Minibinder mutants against a PB1 domain-containing protein

The target was a PB1 domain-containing protein from Notothenioidei.

Target sequence: MHMLAPNGSIMELDSEFVKIKAHYSGDMLIADLAATVTFVELCEEVRMLCNVAKQQPITLKWIDDEGDPCTISSQMELEEAFRIYNRTKRSGLLLHVFPSIPERPGMPCPGENSE

Starting binder sequence: NLFRNVRIIMPQKGNREVTIDIRRENGKFYVDIRYSKVDPKTGSEEVIKEEYLEYDEKEFSFKKVIKLARKIAKEFQQ

Here is the predicted structure of the unmutated complex.
Amino acid sequence: MHMLAPNGSIMELDSEFVKIKAHYSGDMLIADLAATVTFVELCEEVRMLCNVAKQQPITLKWIDDEGDPCTISSQMELEEAFRIYNRTKRSGLLLHVFPSIPERPGMPCPGENSE
Amino acid sequence: NLFRNVRIIMPQKGNREVTIDIRRENGKFYVDIRYSKVDPKTGSEEVIKEEYLEYDEKEFSFKKVIKLARKIAKEFQQ
């Protein structure tokens, strides 16, 4: 049983920022972003900081607190990842970043899904 | 542009790495680029080369910083 509040609980002394750790192509990016960052903004920032072309779709993957691999492909999934991050011990939200191959409009990664 | 701080770590051959630290404060960017040898067991860092740069917001170019870091890595790697 968690001793912390189950929803929205924060033990972070700097709750206005989230620490994002991103692996891309062997490089590690560590950035403090505003905690209000949206999924679209996060993907744009990650593309810039990983020096990926603006139009290159990316896939974000992370491992949740039960050890299960997950993809972040929407605002709702990002918010769940932040909630789990805030509930557990902070060291940063670790994202594995992959270039995606766009096969058609609507690929789940940011920058390609218009609907 | 949404970041307050960024660190980029680029592993190199021979237990070396390039680290780029970028901090935004008061309309300026402060950039520190280090080429270091890293102990693979402890993670301790021995800095071999370090560059400090400061830019006004209008002068800052992320691509130029990445290019400089890669130039330093190439110069000090074999």
């Amino acid at each position: 049983m968690h001793m912390l509040a189950p929803n929205g609980s924060i033990m972070e002394l700097d709750s206005e920022f989230v620490k994002i750790k991103a692996h891309y192509s062997g490089d590690m990016l560590i950035a403090d972003l505003a905690a209000t960052v949206t999924f679209v903004e996060l993907c744009e920032e990650v593309r810039m900081l990983c020096n990926v072309a603006k139009q290159q779709p990316i896939t974000l993957k992370w491992i949740d607190d039960e050890g299960d691999p997950c993809t972040i492909s929407s605002q709702m999934e990002l918010e769940e990842a932040f909630r789990i991050y805030n509930r557990t011990k902070r060291s940063g939200l670790l994202l594995h970043v992959f270039p995606s191959i766009p096969e058609r409009p609507g690929m789940p990664c940011p920058g390609e899904n218009s609907e | 542009n949404l970041f307050r701080n960024v660190r980029i770590i680029m592993p190199q051959k021979g237990n070396r790495e390039v680290t780029i630290d970028i901090r935004r404060e008061n309309g300026k960017f402060y950039v520190d680029i280090r080429y270091s040898k890293v102990d693979p067991k402890t993670g301790s860092e021995e800095v071999i080369k370090e560059e400090y740069l400061e830019y006004d917001e209008k002068e800052f170019s992320f691509k130029k910083v990445i290019k400089l870091a890669r130039k330093i890595a190439k110069e000090f790697q074999q």

Nothing was measured experimentally; all structures and binding effects were computational predictions.

With binder asparagine 5 changed to leucine, the complex was predicted to hold about as well as before. Asn5, on the first strand, had hydrogen-bonded to target Asp32 both backbone to backbone and through its side chain. Leu5 kept the backbone bond and packed against Asp32, suggesting that the polar side chain was dispensable. The starting design was retained.

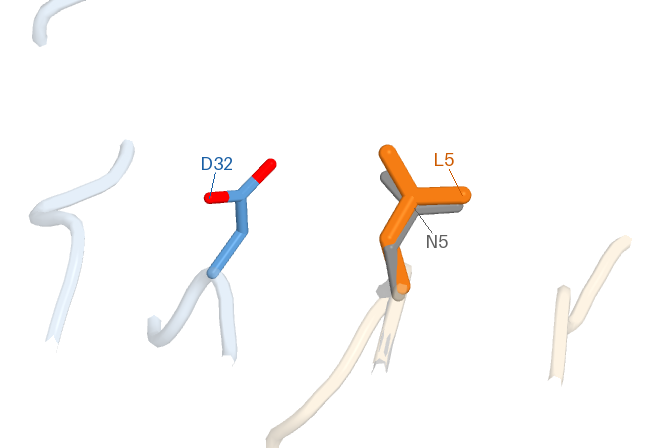
Binder asparagine 5 (gray) to leucine (orange), with target Asp32 in blue. Each close-up shows one of several predicted models, with close polar atoms joined by dashes; the text follows the consensus of the predictions, so the two can differ.

The predicted interface for arginine 4 to lysine plus isoleucine 9 to glycine was far worse than that of the starting design. Arg4 had touched target Phe17 and formed a salt bridge with Asp32, while Ile9 had paired with the backbone of target Met28. The mutant could not be placed reliably. Glycine may have loosened the first strand, but neither mutation was tested alone.

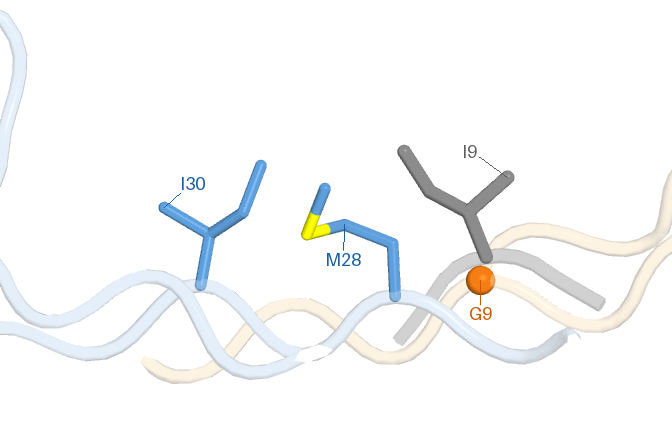
Binder isoleucine 9 to glycine, overlaid on the earlier pose, with target Met28 and Ile30.

Given arginine 7 to lysine, isoleucine 9 to arginine and phenylalanine 62 to leucine, predicted binding dropped sharply. Binder Arg7 and Ile9 had made backbone bonds to target Ile30 and Met28, and Phe62, on the helix, had rested against target Met48 and Leu49. No dependable binding arrangement emerged. A new charge near the nonpolar Met28 was one possible cause.

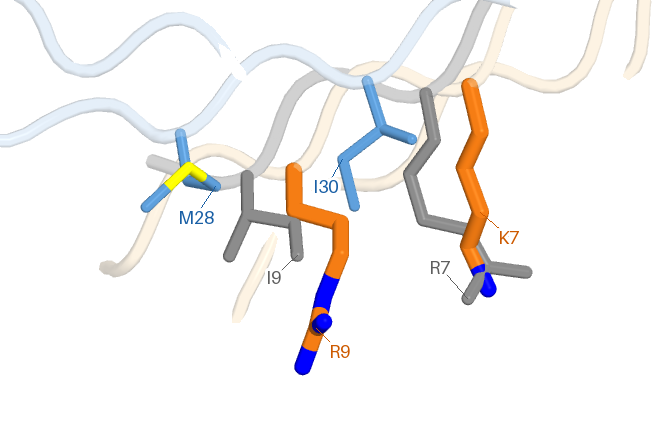
Binder isoleucine 9 to arginine and arginine 7 to lysine, with target Met28 and Ile30.

Owing to isoleucine 9 to alanine together with phenylalanine 62 to leucine, the modelled complex weakened. Both positions kept their contacts, but the binder's N-terminal loop changed partners: Leu2 exchanged a hydrogen bond to target Glu45 for one to Ala34, and Phe3 lost target Leu49. The smaller side chains may have supported the interface less well. The starting design remained the best design so far.

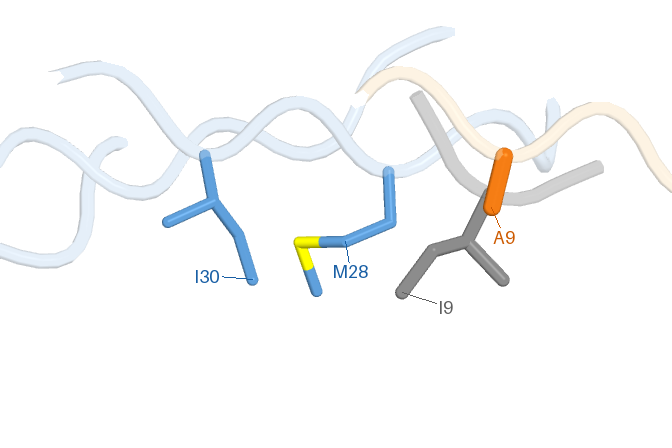
Binder isoleucine 9 to alanine, with target Met28 and Ile30.

For phenylalanine 3 to leucine with lysine 28 to leucine, the computed interface was better than that of the best design so far. Phe3 had touched target Met48 and Leu49; Leu3 also reached Leu33 and Glu45, perhaps because a branched side chain fitted there better than a flat ring. Binder Arg70 gained a salt bridge to target Asp27, although binder Arg4 and Asn5 lost their backbone bonds to target Asp32. Binder residue 28, on the third strand, made no lasting contact in either form, but an indirect contribution remained possible. Both mutations were carried forward.

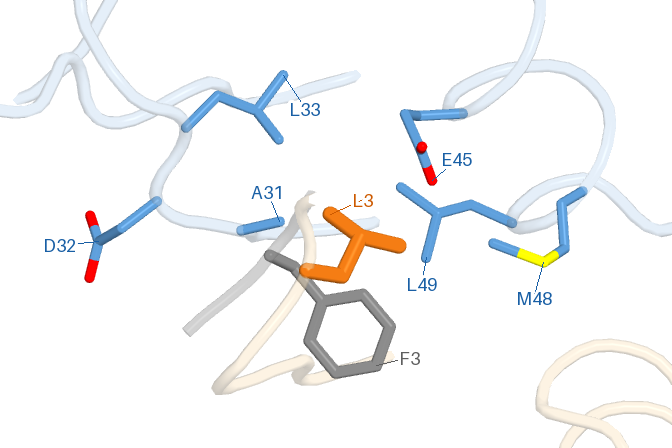
Binder phenylalanine 3 to leucine, with target residues including Leu33, Glu45, Met48 and Leu49.

With isoleucine 9 to phenylalanine and methionine 10 to histidine, expected binding fell steeply. Ile9 had paired with target Met28, and Met10 had lain against target Asp27. Neighbouring rings might have crowded this end of the paired strands, though the mutant's placement was too uncertain to show it.

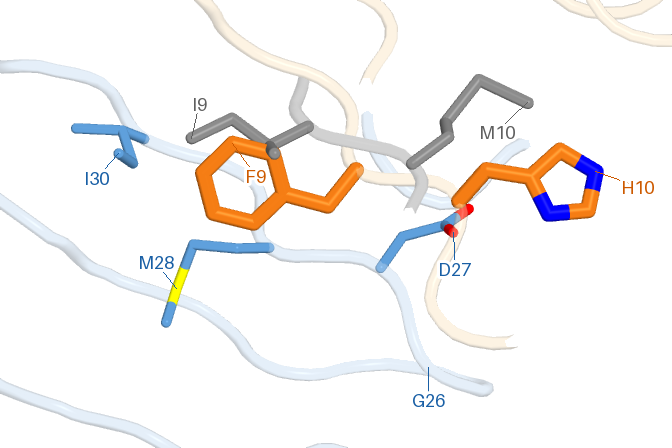
Binder isoleucine 9 to phenylalanine and methionine 10 to histidine, overlaid on the earlier pose, with target Gly26, Asp27, Met28 and Ile30.

After arginine 7 to valine, isoleucine 9 to tryptophan and isoleucine 66 to valine, the predicted complex weakened greatly. The original residues had supplied backbone bonds to target Ile30 and Met28 and, from the helix, packing against target Met48. No trustworthy structure of the complex was obtained. Tryptophan may have been too bulky for position 9, but the other mutations could have shared the blame.

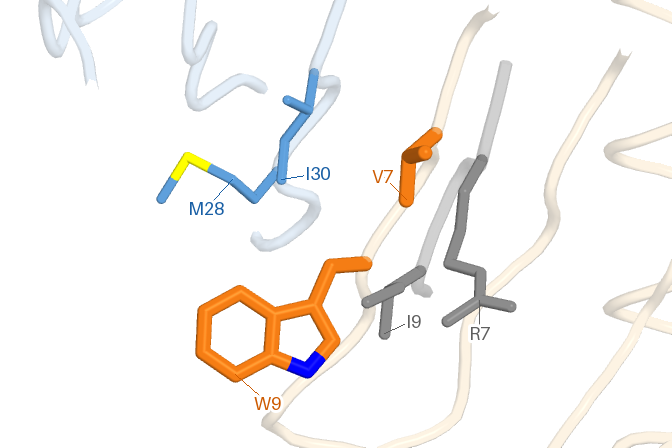
Binder arginine 7 to valine and isoleucine 9 to tryptophan, with target Met28 and Ile30.

The modelled interface for valine 6 to phenylalanine, phenylalanine 62 to tryptophan and isoleucine 66 to valine was much poorer than that of the best design so far. Val6 had touched target Leu49 from the strand, while Phe62 and Ile66 had met target Met48 from the helix. The mutant found no clear position, possibly because the enlarged side chains overfilled the space around this hydrophobic patch.

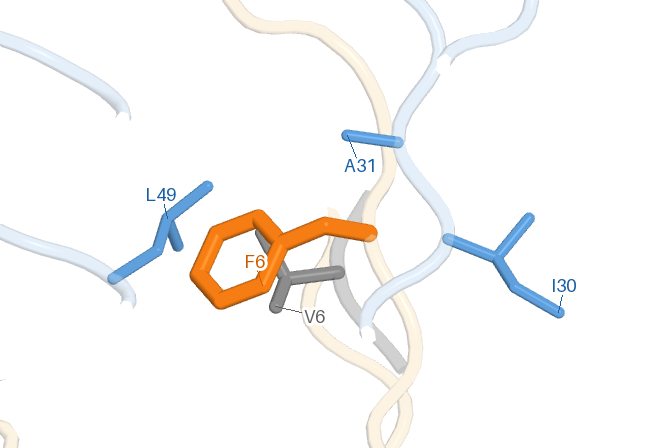
Binder valine 6 to phenylalanine, with target Ile30, Ala31 and Leu49.

Predicted binding, given asparagine 1 to aspartate, arginine 7 to lysine and isoleucine 66 to lysine, dropped a long way. Position 1 still had no stable partner, and Lys7 kept the backbone bond to target Ile30. Lys66 replaced packing against target Met48 with hydrogen bonds to the Met48 and Leu49 backbone and a contact with Asn51, while binder Leu3 lost target Leu49. The polar bonds apparently did not repay the lost hydrophobic packing, although Lys66 was not tested alone.

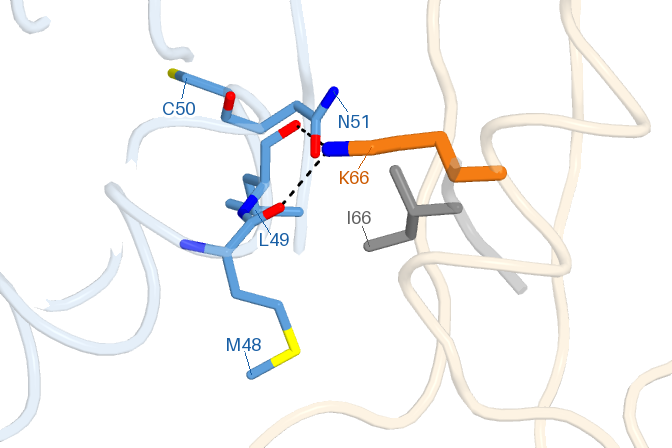
Binder isoleucine 66 to lysine, with target Met48, Leu49, Cys50 and Asn51.

Owing to leucine 3 to glutamine and proline 11 to tryptophan, the computed complex became far weaker. Leu3 had nestled among target Leu33, Glu45, Met48 and Leu49, whereas Pro11 had only grazed target Gly26 and Asp27. The new contacts could not be established. A polar amide plausibly suited the largely nonpolar site poorly, and replacing proline may also have disturbed the strand's end.

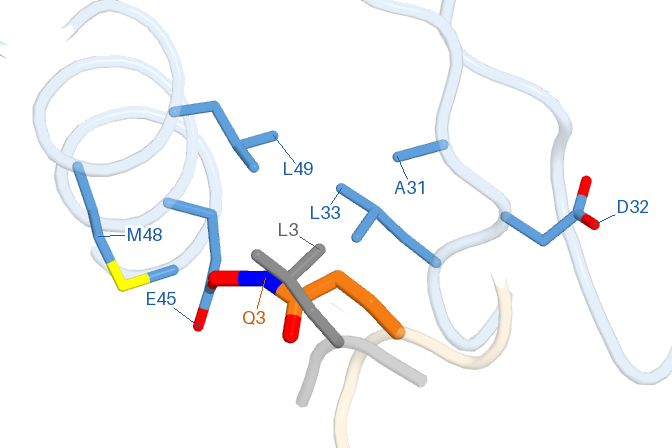
Binder leucine 3 to glutamine, with target residues including Leu33, Glu45, Met48 and Leu49.

For arginine 4 to glycine, the predicted interface was far better than that of the best design so far. Arg4 by then had no persistent target contact. Gly4 restored the backbone bond to target Asp32, binder Asn5 regained its own, and binder Leu2 paired with target Ala34. Removing the side chain probably let the backbone settle against the target strand, outweighing the loss of binder Arg70's salt bridge and of Leu3's contact with target Leu49. The mutation was carried forward.

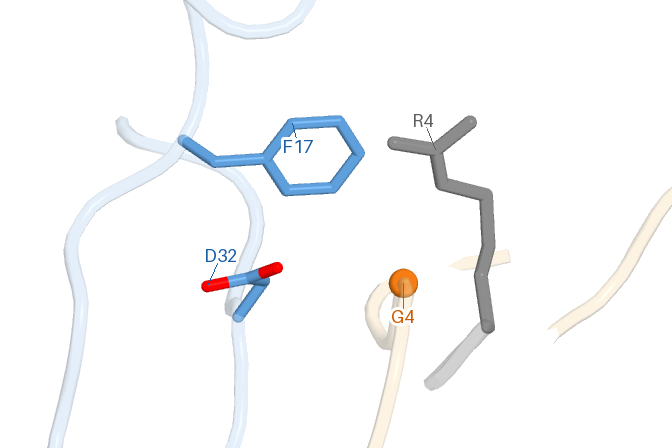
Binder arginine 4 to glycine, with target Phe17 and Asp32.

Given asparagine 1 to serine, phenylalanine 62 to methionine and isoleucine 66 to leucine, expected binding rose. Neither Asn1 nor Phe62 had been holding the target; Ser1 now hydrogen-bonded to target Glu45, and Met62 brushed target Met48, which Leu66 touched as Ile66 had. Binder Leu2 also bonded to Glu45, and Leu3 shifted from target Leu33 to Met48 and Leu49. The loop seemed to sit better against the target helix, but no single mutation could be credited. All three were kept.

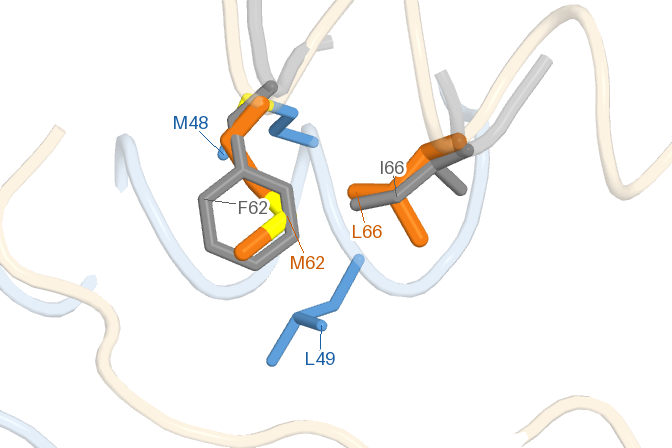
Binder isoleucine 66 to leucine and phenylalanine 62 to methionine, with target Met48 and Leu49.

With lysine 63 changed to arginine, the modelled complex stayed about as stable as before. This helix position still touched target Met48, and arginine also reached target Lys54. Repulsion between the positive charges may have cancelled the benefit of the added packing. Lys63 was retained.

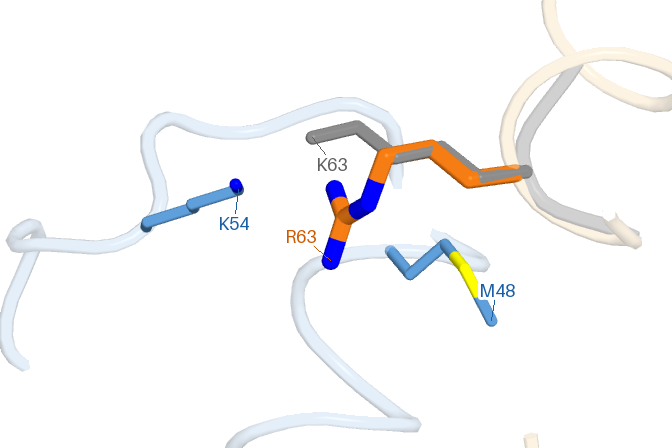
Binder lysine 63 to arginine, with target Met48 and Lys54.

The computed interface for arginine 7 to lysine plus isoleucine 9 to leucine roughly equalled that of the best design so far. Both backbone bonds survived, and Leu9 added packing against target Met28 and Ile30 without evident benefit. This tolerance suggested that Lys7 had not been the main problem in earlier mutants. Neither mutation was adopted.

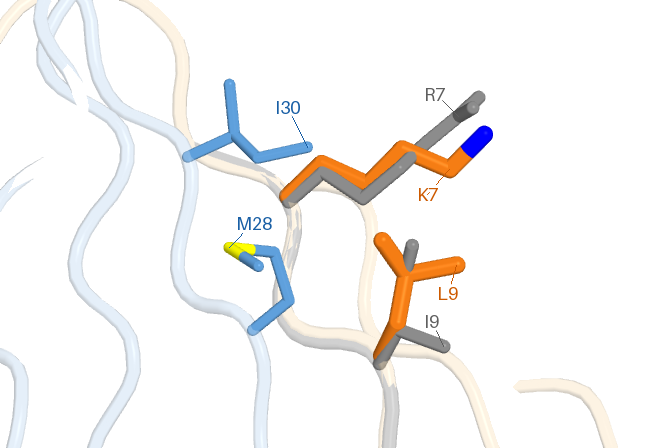
Binder isoleucine 9 to leucine and arginine 7 to lysine, with target Met28 and Ile30.

With glycine 4 to leucine and lysine 71 to glutamate, predicted binding fell sharply. Leu4 touched target Phe17 but gave up the backbone bond to Asp32, and binder Ser1 and Leu2 lost their bonds to target Glu45 and Ala34, respectively. Helix position 71 had no regular contact either way, so the likelier cause was the new side chain prying the strands apart. The mutant was set aside.

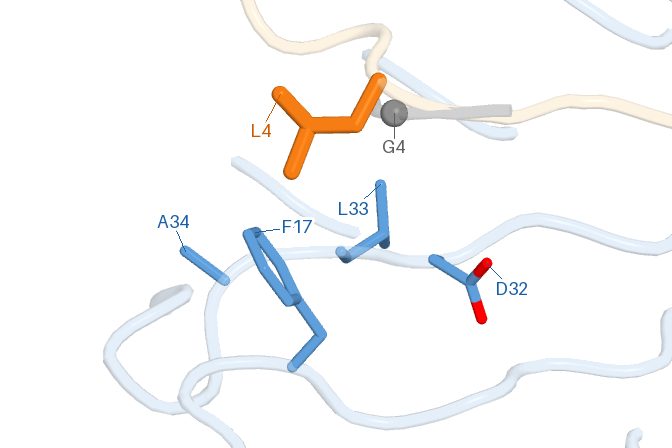
Binder glycine 4 to leucine, with target Phe17, Asp32, Leu33 and Ala34.

After serine 1 to valine, the complex was predicted to remain about as strong. Val1 lacked the hydroxyl to bond with target Glu45 and only skimmed Phe17 and Ala34. Binder Leu2 also lost its Glu45 bond, and Leu3 left target Met48 and Leu49. New packing of Leu3 against target Leu33 and of Arg7 against target Ile30 perhaps compensated. Ser1 stayed.

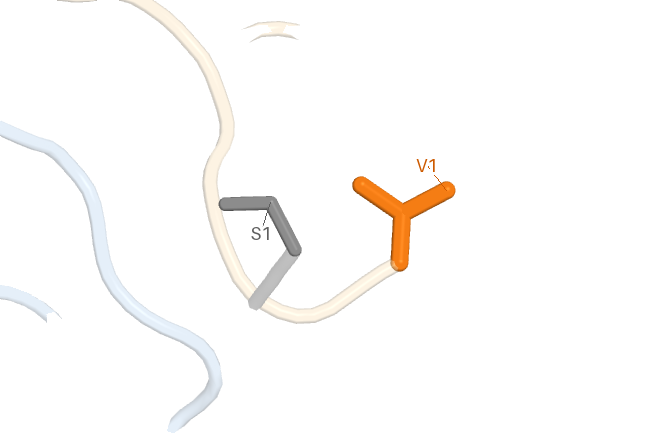
Binder serine 1 to valine, with the old binder overlaid on the new pose.

The best design overall carried asparagine 1 to serine, phenylalanine 3 to leucine, arginine 4 to glycine, lysine 28 to leucine, phenylalanine 62 to methionine and isoleucine 66 to leucine. It was predicted to bind far better than the starting design, and its interface was modelled with confidence.

Final binder sequence: SLLGNVRIIMPQKGNREVTIDIRRENGLFYVDIRYSKVDPKTGSEEVIKEEYLEYDEKEFSMKKVLKLARKIAKEFQQ

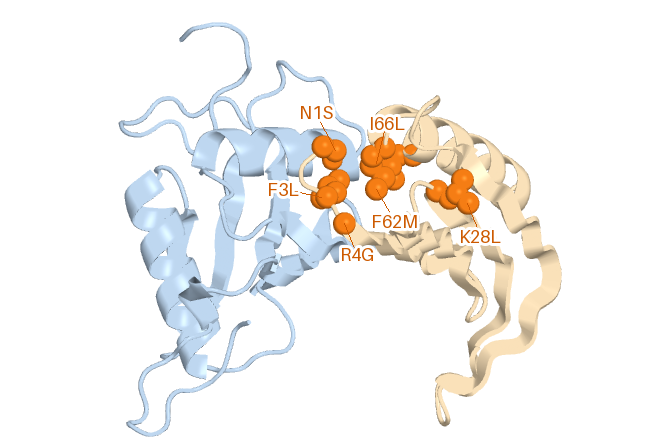
The final complex, with the target pale blue, the binder pale orange and the side chains that differ from the start as orange spheres.

The predictions favored a binder that paired its backbone with the target strand, through binder residues 2, 4, 5, 7 and 9 against target Ala34, Asp32, Ile30 and Met28. Glycine at position 4 gave the clearest gain, apparently by making room for that pairing. Position 5 accepted asparagine or leucine, and position 7 arginine or lysine. Position 9 fared best as isoleucine or leucine; smaller, aromatic or charged residues appeared only in poorer mutants, though always alongside other mutations.

The predictions also favored medium-sized aliphatic side chains against target Met48 and Leu49, supplied by binder Leu3, Val6 and Leu66, with Met62 nearby. Ser1's bond to target Glu45 appeared optional. The changes to avoid were a bulky side chain at binder position 4 and, on the less direct evidence of combined mutations, polar or charged residues at 3 and 66 and enlarging 6 and 62 with aromatic rings.